User: What is the target, and where does the binder sit?

Reply: The target is a segment of IQGAP1, a scaffold protein of jawed vertebrates. The site is mostly helical, with hydrophobic side chains bordered by acidic and polar ones. The 81-residue minibinder meets it with its third and fourth helices.

User: Here are the sequences.

Target: MCCLFELLGLAAVTRINAAIRMGNSEKTMAEMMNPEAQLPEVYAFAADLYQKELATLQQQSHDGNLTHLELSVAVEMFSSVALINRALDSGDVSTVWKQ

Starting binder: EGFSEEEEEYIEEIRRLLEEGDEEALIDFVLENDISKIDALRFFAAILERTDDPEERAQYFAFFAIAWPGYTRIFYERLAQ

This is the structural model for those sequences.
Amino acid sequence: MCCLFELLGLAAVTRINAAIRMGNSEKTMAEMMNPEAQLPEVYAFAADLYQKELATLQQQSHDGNLTHLELSVAVEMFSSVALINRALDSGDVSTVWKQ
Amino acid sequence: EGFSEEEEEYIEEIRRLLEEGDEEALIDFVLENDISKIDALRFFAAILERTDDPEERAQYFAFFAIAWPGYTRIFYERLAQ
Repeated sequence: MCCLFELLGLAAVTRINAAIRMGNSEKTMAEMMNPEAQLPEVYAFAADLYQKELATLQQQSHDGNLTHLELSVAVEMFSSVALINRALDSGDVSTVWKQ
Repeated sequence: EGFSEEEEEYIEEIRRLLEEGDEEALIDFVLENDISKIDALRFFAAILERTDDPEERAQYFAFFAIAWPGYTRIFYERLAQ
């Protein structure tokens, strides 16, 4: 029997994959921000970036589902891209180096 | 980690390119070997798991994130053909 935290995490990953498949960026963001998902910080201003890129990754995945590890790495990477894009828009490139 | 010998060679070459910071070479390597976006992500995740130094992890992450939009654009252009 898996521990409670593992079961909650598995359910959260399932809901995230379902939201990505639906194409509903608002639901995808809500599920990724759920503390049970145990994902890196997610920035609401970049919702379309996450949805588009995660959908592509999901379509390429072996069984149509992203694992927790894959989601964690992808979210952190897309969050970094989001912060870089925001810094470029503001002209503050020093923030990119420190993140 | 269940990676094949071929995949382990890709992982090591990607790690080397991330260490060198050569964005163009990284994108070229991924495309020349037909590495899908999900596989590139899997290989990057393995590199991060194998890298203990926080400064190296942050460097690899920043570089991979900077290179990703260029790879994404070229990948979509190829699919449209």

What holds them together?

Reply: Every structure and outcome here is computed, and none has been confirmed by experiment. On the binder's helix 3, Lys37, Ile38, Leu41, Arg42, Phe44 and Ala45 cover a stretch of the target from Glu53 to Ala74. On helix 4, Phe61, Phe64 and Trp68 gather around the target's Met77, while Tyr76 reaches its Thr56. Each round mutates the binder and is compared with the incumbent, the best design so far.

User: What happens with Ile38 to Glu, Leu41 to Ala and Leu48 to Tyr?

Reply: The modelled interface deteriorates sharply, and no reliable pose emerges. In the incumbent, Ile38 and Leu41 both lie against the target's Leu57, while Leu48 only grazes its Val73. Adding charge and removing bulk plausibly spoils that hydrophobic patch, though the mutations cannot be judged separately.

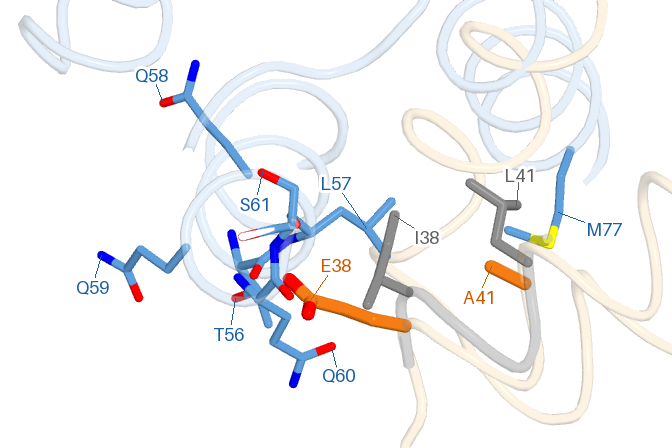
Ile38 to Glu and Leu41 to Ala, overlaid on the incumbent's pose near target Leu57 and Gln60, with old side chains gray, new ones orange and target residues blue. These views use one predicted model apiece and draw its polar contacts as dashes; the text goes by what most predictions agree on, which may be fewer bonds.

User: And Arg42 to Asp?

Reply: This is predicted to bind far more weakly, with no dependable placement. Arg42 rests against the target's Glu70, so aspartate probably sets one negative charge beside another.

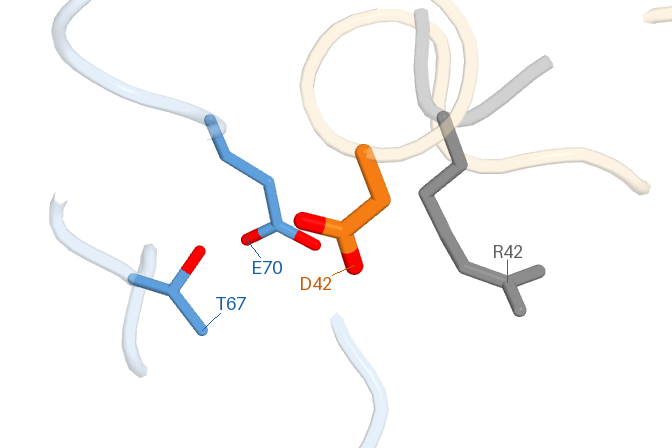
Arg42 to Asp, overlaid on the incumbent's pose beside target Thr67 and Glu70.

User: How about Trp68 to Ile with Phe75 to Thr?

Reply: The pair is disfavored by the calculation, and the pose shifts. Trp68 hydrogen-bonds to the target's Glu53 and packs against its Leu57, Met77 and Phe78, whereas isoleucine keeps no stable contact. Position 75 merely trades a faint touch on target Gln60 for one on Val81, making the lost tryptophan the likelier cause.

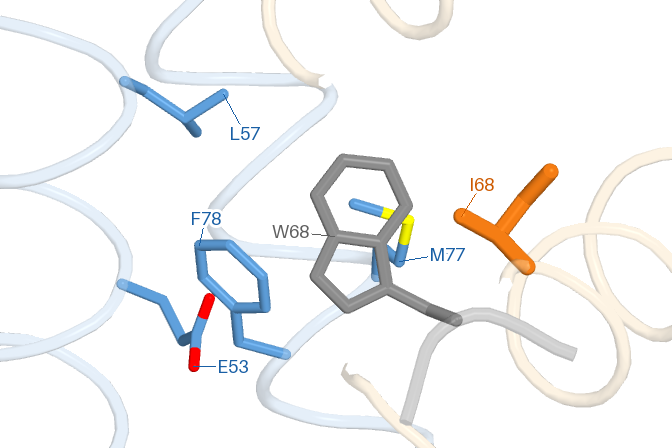
Trp68 to Ile, with target Glu53, Leu57, Met77 and Phe78.

User: What of Glu49 to Ile, Phe61 to Trp and Tyr76 to Phe?

Reply: Predicted binding is much weaker, and the binder cannot be placed reliably. Glu49 only brushes the target's Leu69, but Phe61 lies on its Glu76 and Met77, and the binder's Tyr76 hydrogen-bonds to its Thr56. Either the larger ring or the missing hydroxyl could be responsible.

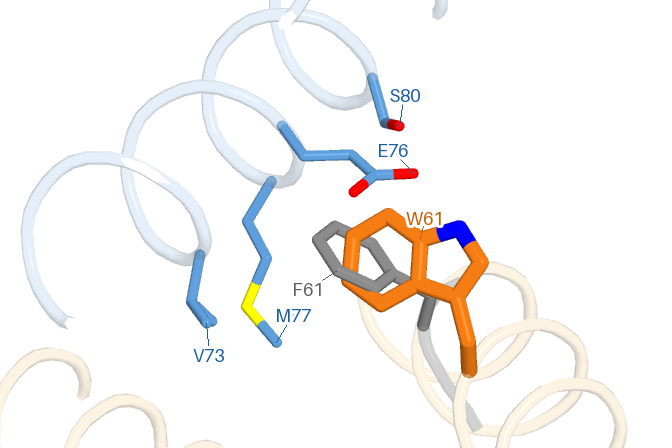
Phe61 to Trp, near target Val73, Glu76, Met77 and Ser80.

User: Suppose Lys37 goes to Leu and Leu41 to Tyr?

Reply: The calculation strongly disfavors this and finds no convincing pose. Leucine cannot reproduce Lys37's salt bridge to the target's Glu53. Tyrosine may also be too large for Leu41's place among target Leu57, Glu70, Val73 and Ala74.

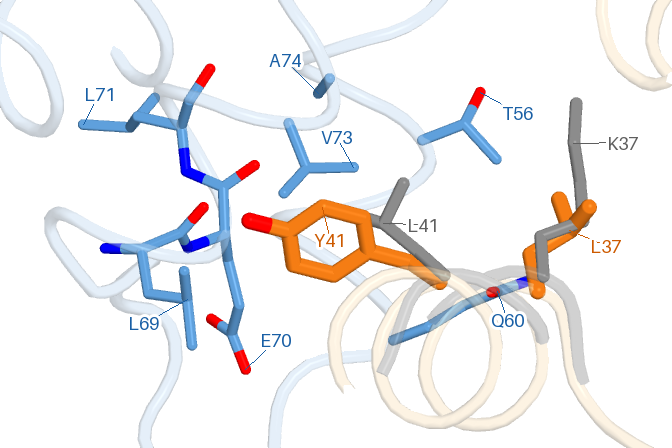
Leu41 to Tyr and Lys37 to Leu, overlaid on the incumbent's pose near target Thr56, Gln60, Val73 and Ala74.

User: What does Arg42 to Tyr with Tyr76 to Gln do?

Reply: The modelled interface deteriorates greatly, leaving the pose uncertain. The binder gives up a positive charge beside the target's Glu70 and a ring that reaches its Lys52 and Thr56. Either loss might matter.

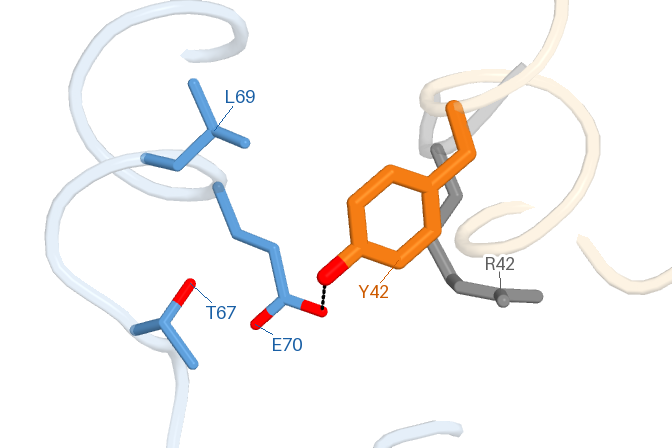
Arg42 to Tyr, beside target Thr67, Leu69 and Glu70.

User: And Ser36 to Lys?

Reply: Predicted binding is essentially unchanged, so the incumbent stays. Serine and lysine alike only skim the target's Gln60 from this loop position, which suggests it contributes little.

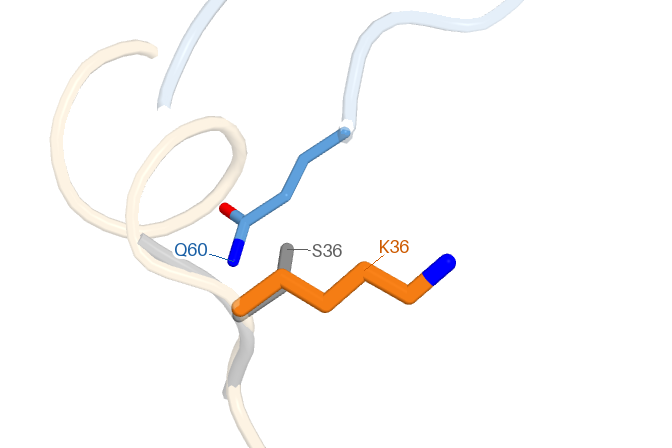
Ser36 to Lys, next to target Gln60.

User: What about Trp68 to Asn alone?

Reply: It is predicted to bind more weakly. Asparagine just grazes the target's Met77, giving up the hydrogen bond to Glu53 and the packing around it. The binder's Tyr71 and Phe75 pick up target Val81 and Ile84, respectively, but apparently cannot make up for the large ring.

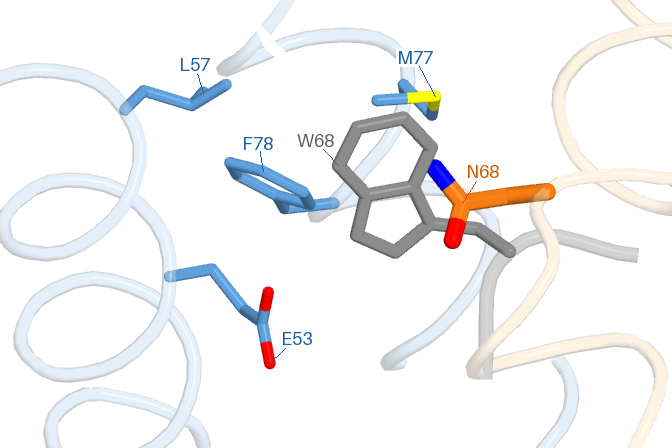
Trp68 to Asn, with target Glu53, Leu57, Met77 and Phe78.

User: How do Ala65 to Arg, Trp68 to Tyr and Thr72 to Asn fare?

Reply: They are heavily disfavored by the calculation, and the binder moves. Arg65 reaches further than alanine, packing against the target's Met77 and hydrogen-bonding to its Ser80, but neither Tyr68 nor Asn72 holds a lasting contact. The new hydrogen bond seems a poor exchange for tryptophan's interactions.

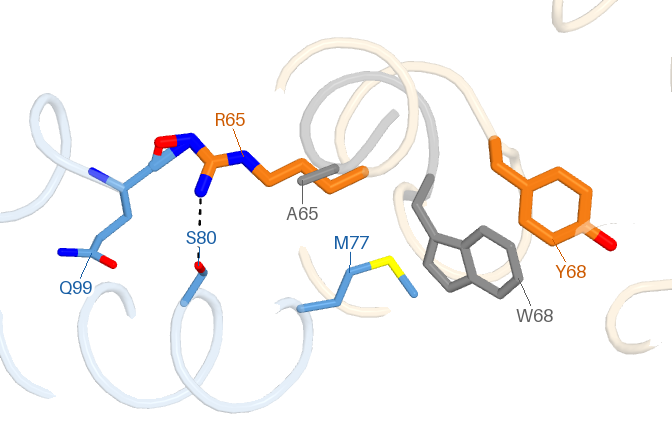
Trp68 to Tyr and Ala65 to Arg, with the old binder overlaid on the new pose near target Met77, Ser80 and Gln99.

User: And Trp68 to Phe?

Reply: The modelled interface deteriorates severely, with no trustworthy pose. Phenylalanine is aromatic, but smaller and without the ring NH that can bond to the target's Glu53. The site appears to need tryptophan's particular shape and donor, though the contacts do not explain why this fares worse than asparagine.

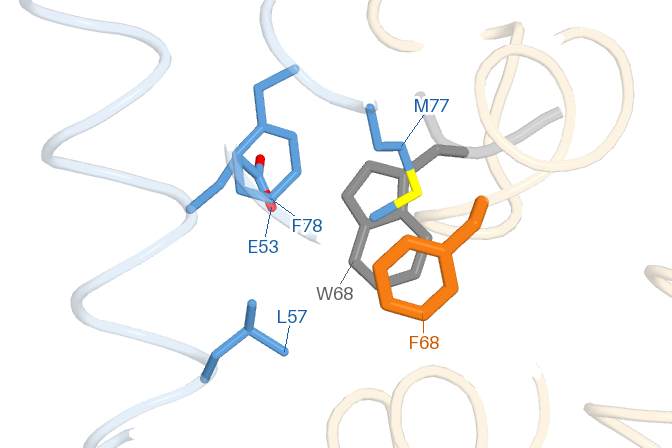
Trp68 to Phe, with target Glu53, Leu57, Met77 and Phe78.

User: What comes of Ser36 to Met with Leu41 to Trp?

Reply: Much weaker binding is predicted, without a settled pose. Position 36 is peripheral and tolerates lysine, so suspicion falls on Trp41, which may crowd the space between the target's Leu57 and Val73.

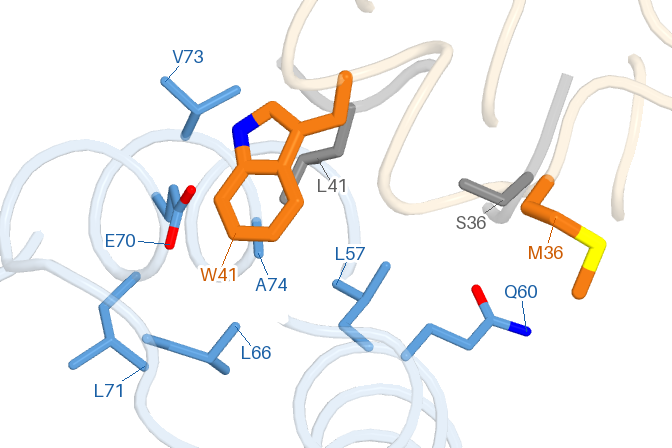
Leu41 to Trp and Ser36 to Met, near target Leu57, Gln60, Val73 and Ala74.

User: What about Ala45 to Ile with Ala62 to Leu?

Reply: The modelled interface improves greatly, and this becomes the incumbent. Ala45 reaches only the target's Leu69, while isoleucine also covers its Glu70 and Val73, although the binder's Leu41 loses touch with target Ala74. Position 62 has no stable contact before or after. Fuller packing at 45 is the likely explanation, but neither mutation is tested alone.

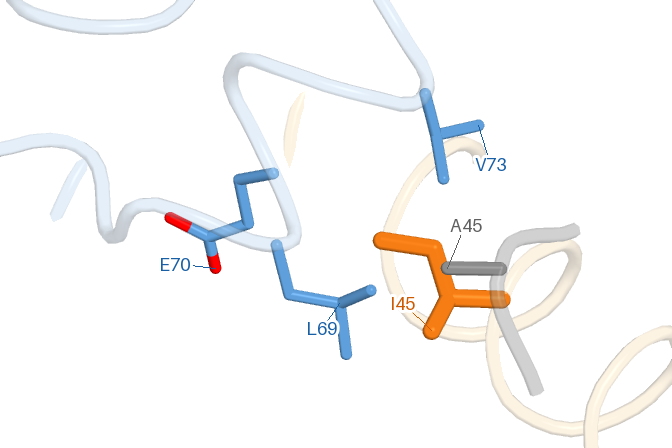
Ala45 to Ile, against target Leu69, Glu70 and Val73.

User: From there, Phe44 to Lys?

Reply: The calculation disfavors it by a wide margin. Phe44 covers the target's Val73, whereas lysine hardly reaches its Met77. The binder's Phe64 and Pro69 also lose their packing, though its Tyr71 gains target Val81. A flexible, charged chain is probably a poor cover for this hydrophobic surface.

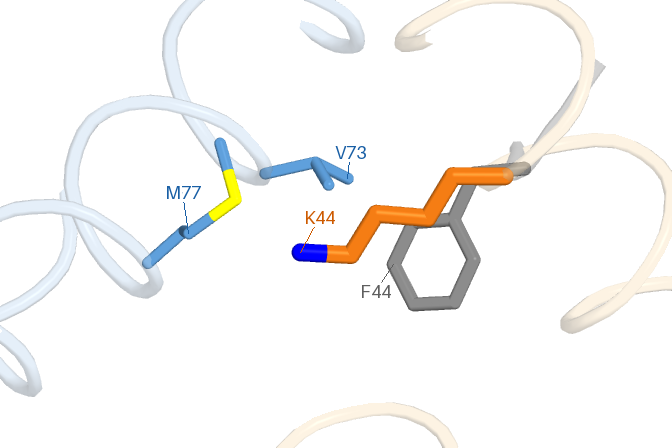
Phe44 to Lys, near target Val73 and Met77.

User: And Ile38 to Leu, Leu48 to Val and Trp68 to Tyr?

Reply: This variant is predicted to bind far more weakly. Leu38 keeps isoleucine's contacts and adds the target's Ser61, while Val48 loses only a marginal touch. Tyr68, however, retains just target Met77, and the binder's Leu41 leaves target Leu57. A salt bridge from Arg42 to target Glu70 and new packing by the binder's Tyr71 do not compensate. Replacing tryptophan is again the main suspect.

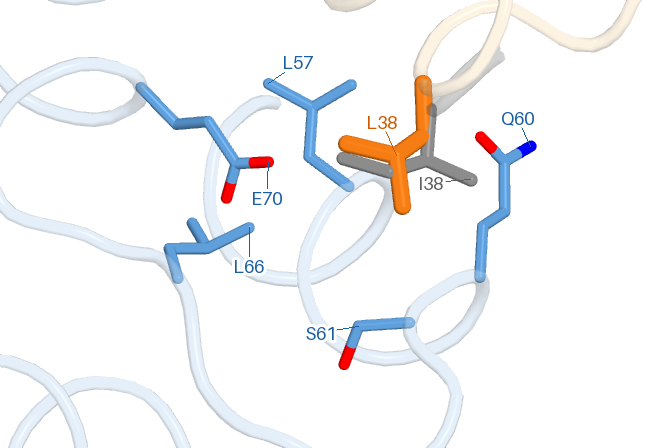
Ile38 to Leu, with target Leu57, Gln60, Ser61, Leu66 and Glu70.

User: What happens with Ile45 to Phe?

Reply: The modelled interface deteriorates badly, and no credible pose remains. Isoleucine fits against the target's Leu69, Glu70 and Val73. That space seems to take more than alanine but not a rigid aromatic ring.

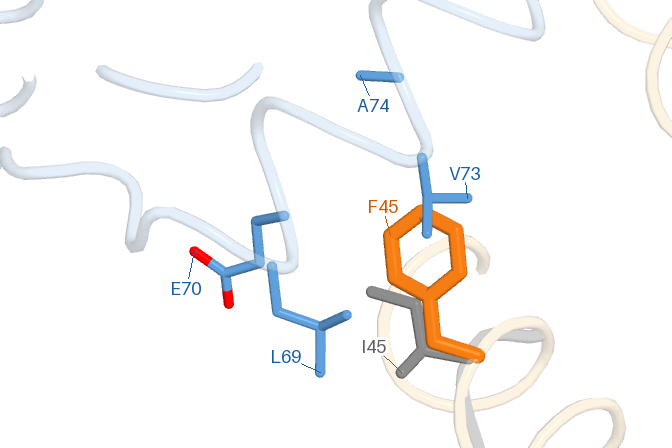
Ile45 to Phe, overlaid on the incumbent's pose near target Leu69, Glu70, Val73 and Ala74.

User: How about Phe61 to Lys?

Reply: It is predicted to bind more tightly and becomes the incumbent. Lysine gives up the ring's contact with the target's Met77, but still lies along its Glu76 and now forms a salt bridge with it. The binder's Leu41 also regains target Ala74, and its Thr72 hydrogen-bonds to target Glu53. A complementary charge appears to suit this acidic edge better than a ring.

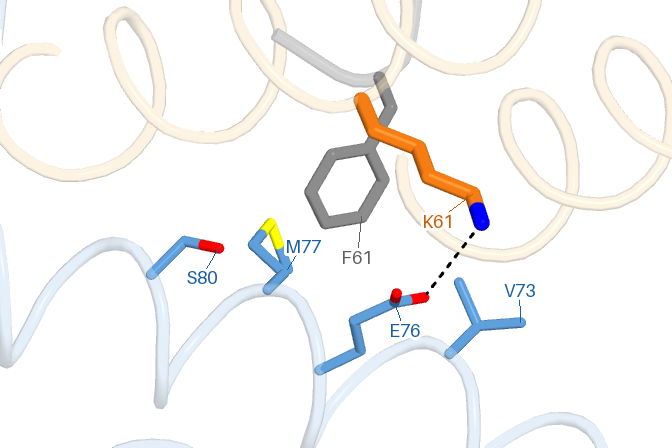
Phe61 to Lys, near target Val73, Glu76, Met77 and Ser80.

User: Then Arg42 to Tyr with Leu62 to His?

Reply: The calculation strongly disfavors the pair. Tyr42 packs against the target's Glu70, which arginine only brushes in this incumbent. The binder's Leu62 by now touches target Gln99, and histidine keeps that contact while adding a hydrogen bond to its backbone. These contacts do not explain the decline, though losing the positive charge may contribute.

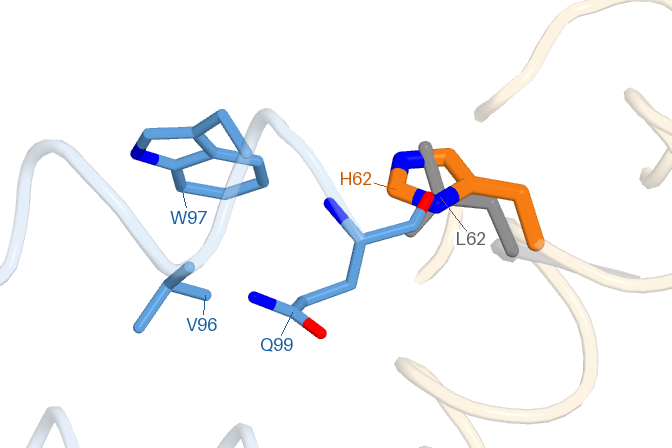
Leu62 to His, near target Val96, Trp97 and Gln99.

User: What of Lys37 to Arg, Leu41 to Ser and Ala65 to Asp?

Reply: Predicted binding weakens drastically, and the pose is unresolved. Arginine preserves the charge facing the target's Glu53, but serine removes Leu41's hydrophobic packing, and Asp65 brings a charge near target Met77 and Val81. The latter two look more damaging, although none is isolated.

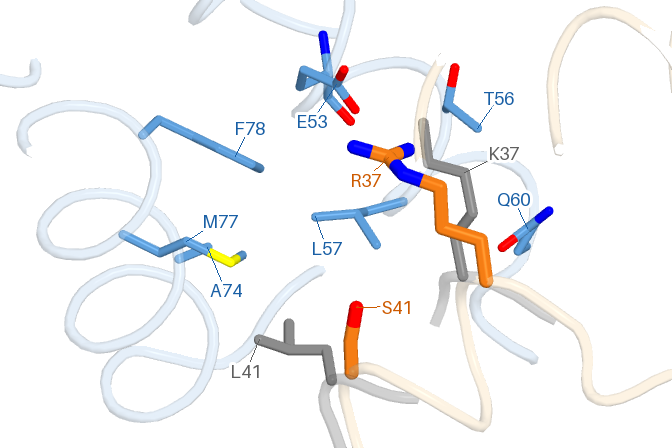
Lys37 to Arg and Leu41 to Ser, overlaid on the incumbent's pose near target Glu53, Leu57, Gln60 and Ala74.

User: And Ile38 to Tyr, Ile74 to Ala and Phe75 to Tyr?

Reply: The calculation favors this set, making it the incumbent. Tyr38 keeps isoleucine's contacts with the target's Leu57 and Gln60, extends to its Ser61, His62 and Leu66, and hydrogen-bonds to its Glu70. Tyr75 exchanges packing on target Thr56 for a hydrogen bond to Gln60. Position 74 has no persistent contact either way, and the binder's Tyr76 leaves target Lys52. Both new tyrosines plausibly help, but their shares are unknown.

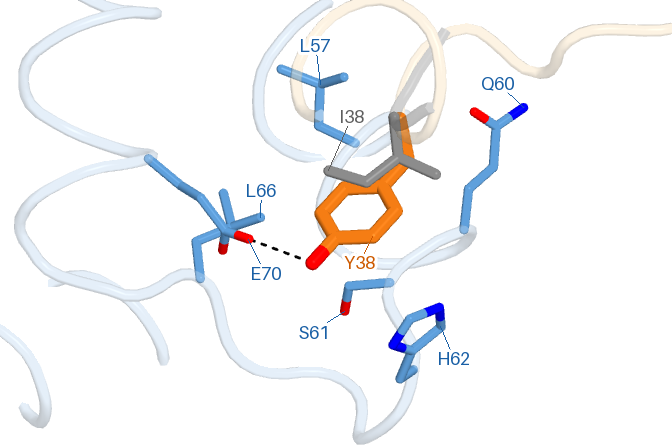
Ile38 to Tyr, with target Leu57, Gln60, Ser61, His62, Leu66 and Glu70.

User: Which design is best overall?

Reply: That last incumbent, which has a confidently modelled interface and is predicted to bind far more tightly than the start. It carries Ile38 to Tyr, Ala45 to Ile, Phe61 to Lys, Ala62 to Leu, Ile74 to Ala and Phe75 to Tyr.

Final binder: EGFSEEEEEYIEEIRRLLEEGDEEALIDFVLENDISKYDALRFFIAILERTDDPEERAQYKLFFAIAWPGYTRAYYERLAQ

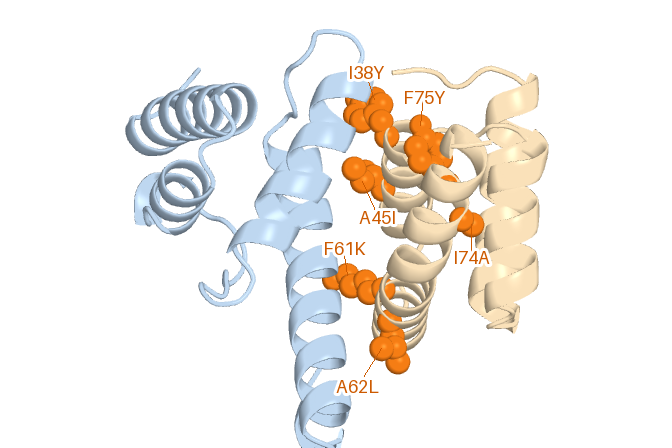
The final complex, with the target pale blue, the binder pale orange and side chains that differ from the start as orange spheres.

User: So what does this target want from a binder?

Reply: The predictions favor a closely fitted hydrophobic center. The binder's Trp68 spans target Leu57, Met77 and Phe78 while bonding to Glu53, and its Phe64 helps cover Met77. Around target Val73, they favor leucine at binder position 41, phenylalanine at 44 and isoleucine at 45.

At the edges, they favor complementary charges and hydrogen bonds. Binder Lys37 pairs with target Glu53 and binder Lys61 with target Glu76, while Arg42 is best retained. Tyrosines at binder positions 38, 75 and 76 bond to target Glu70, Gln60 and Thr56, respectively, though none is tested alone.

The calculation argues against replacing Trp68, or placing aspartate at 42, lysine at 44 or phenylalanine at 45. Shrinking or enlarging Leu41 also looks risky, though that evidence comes only from combined mutations.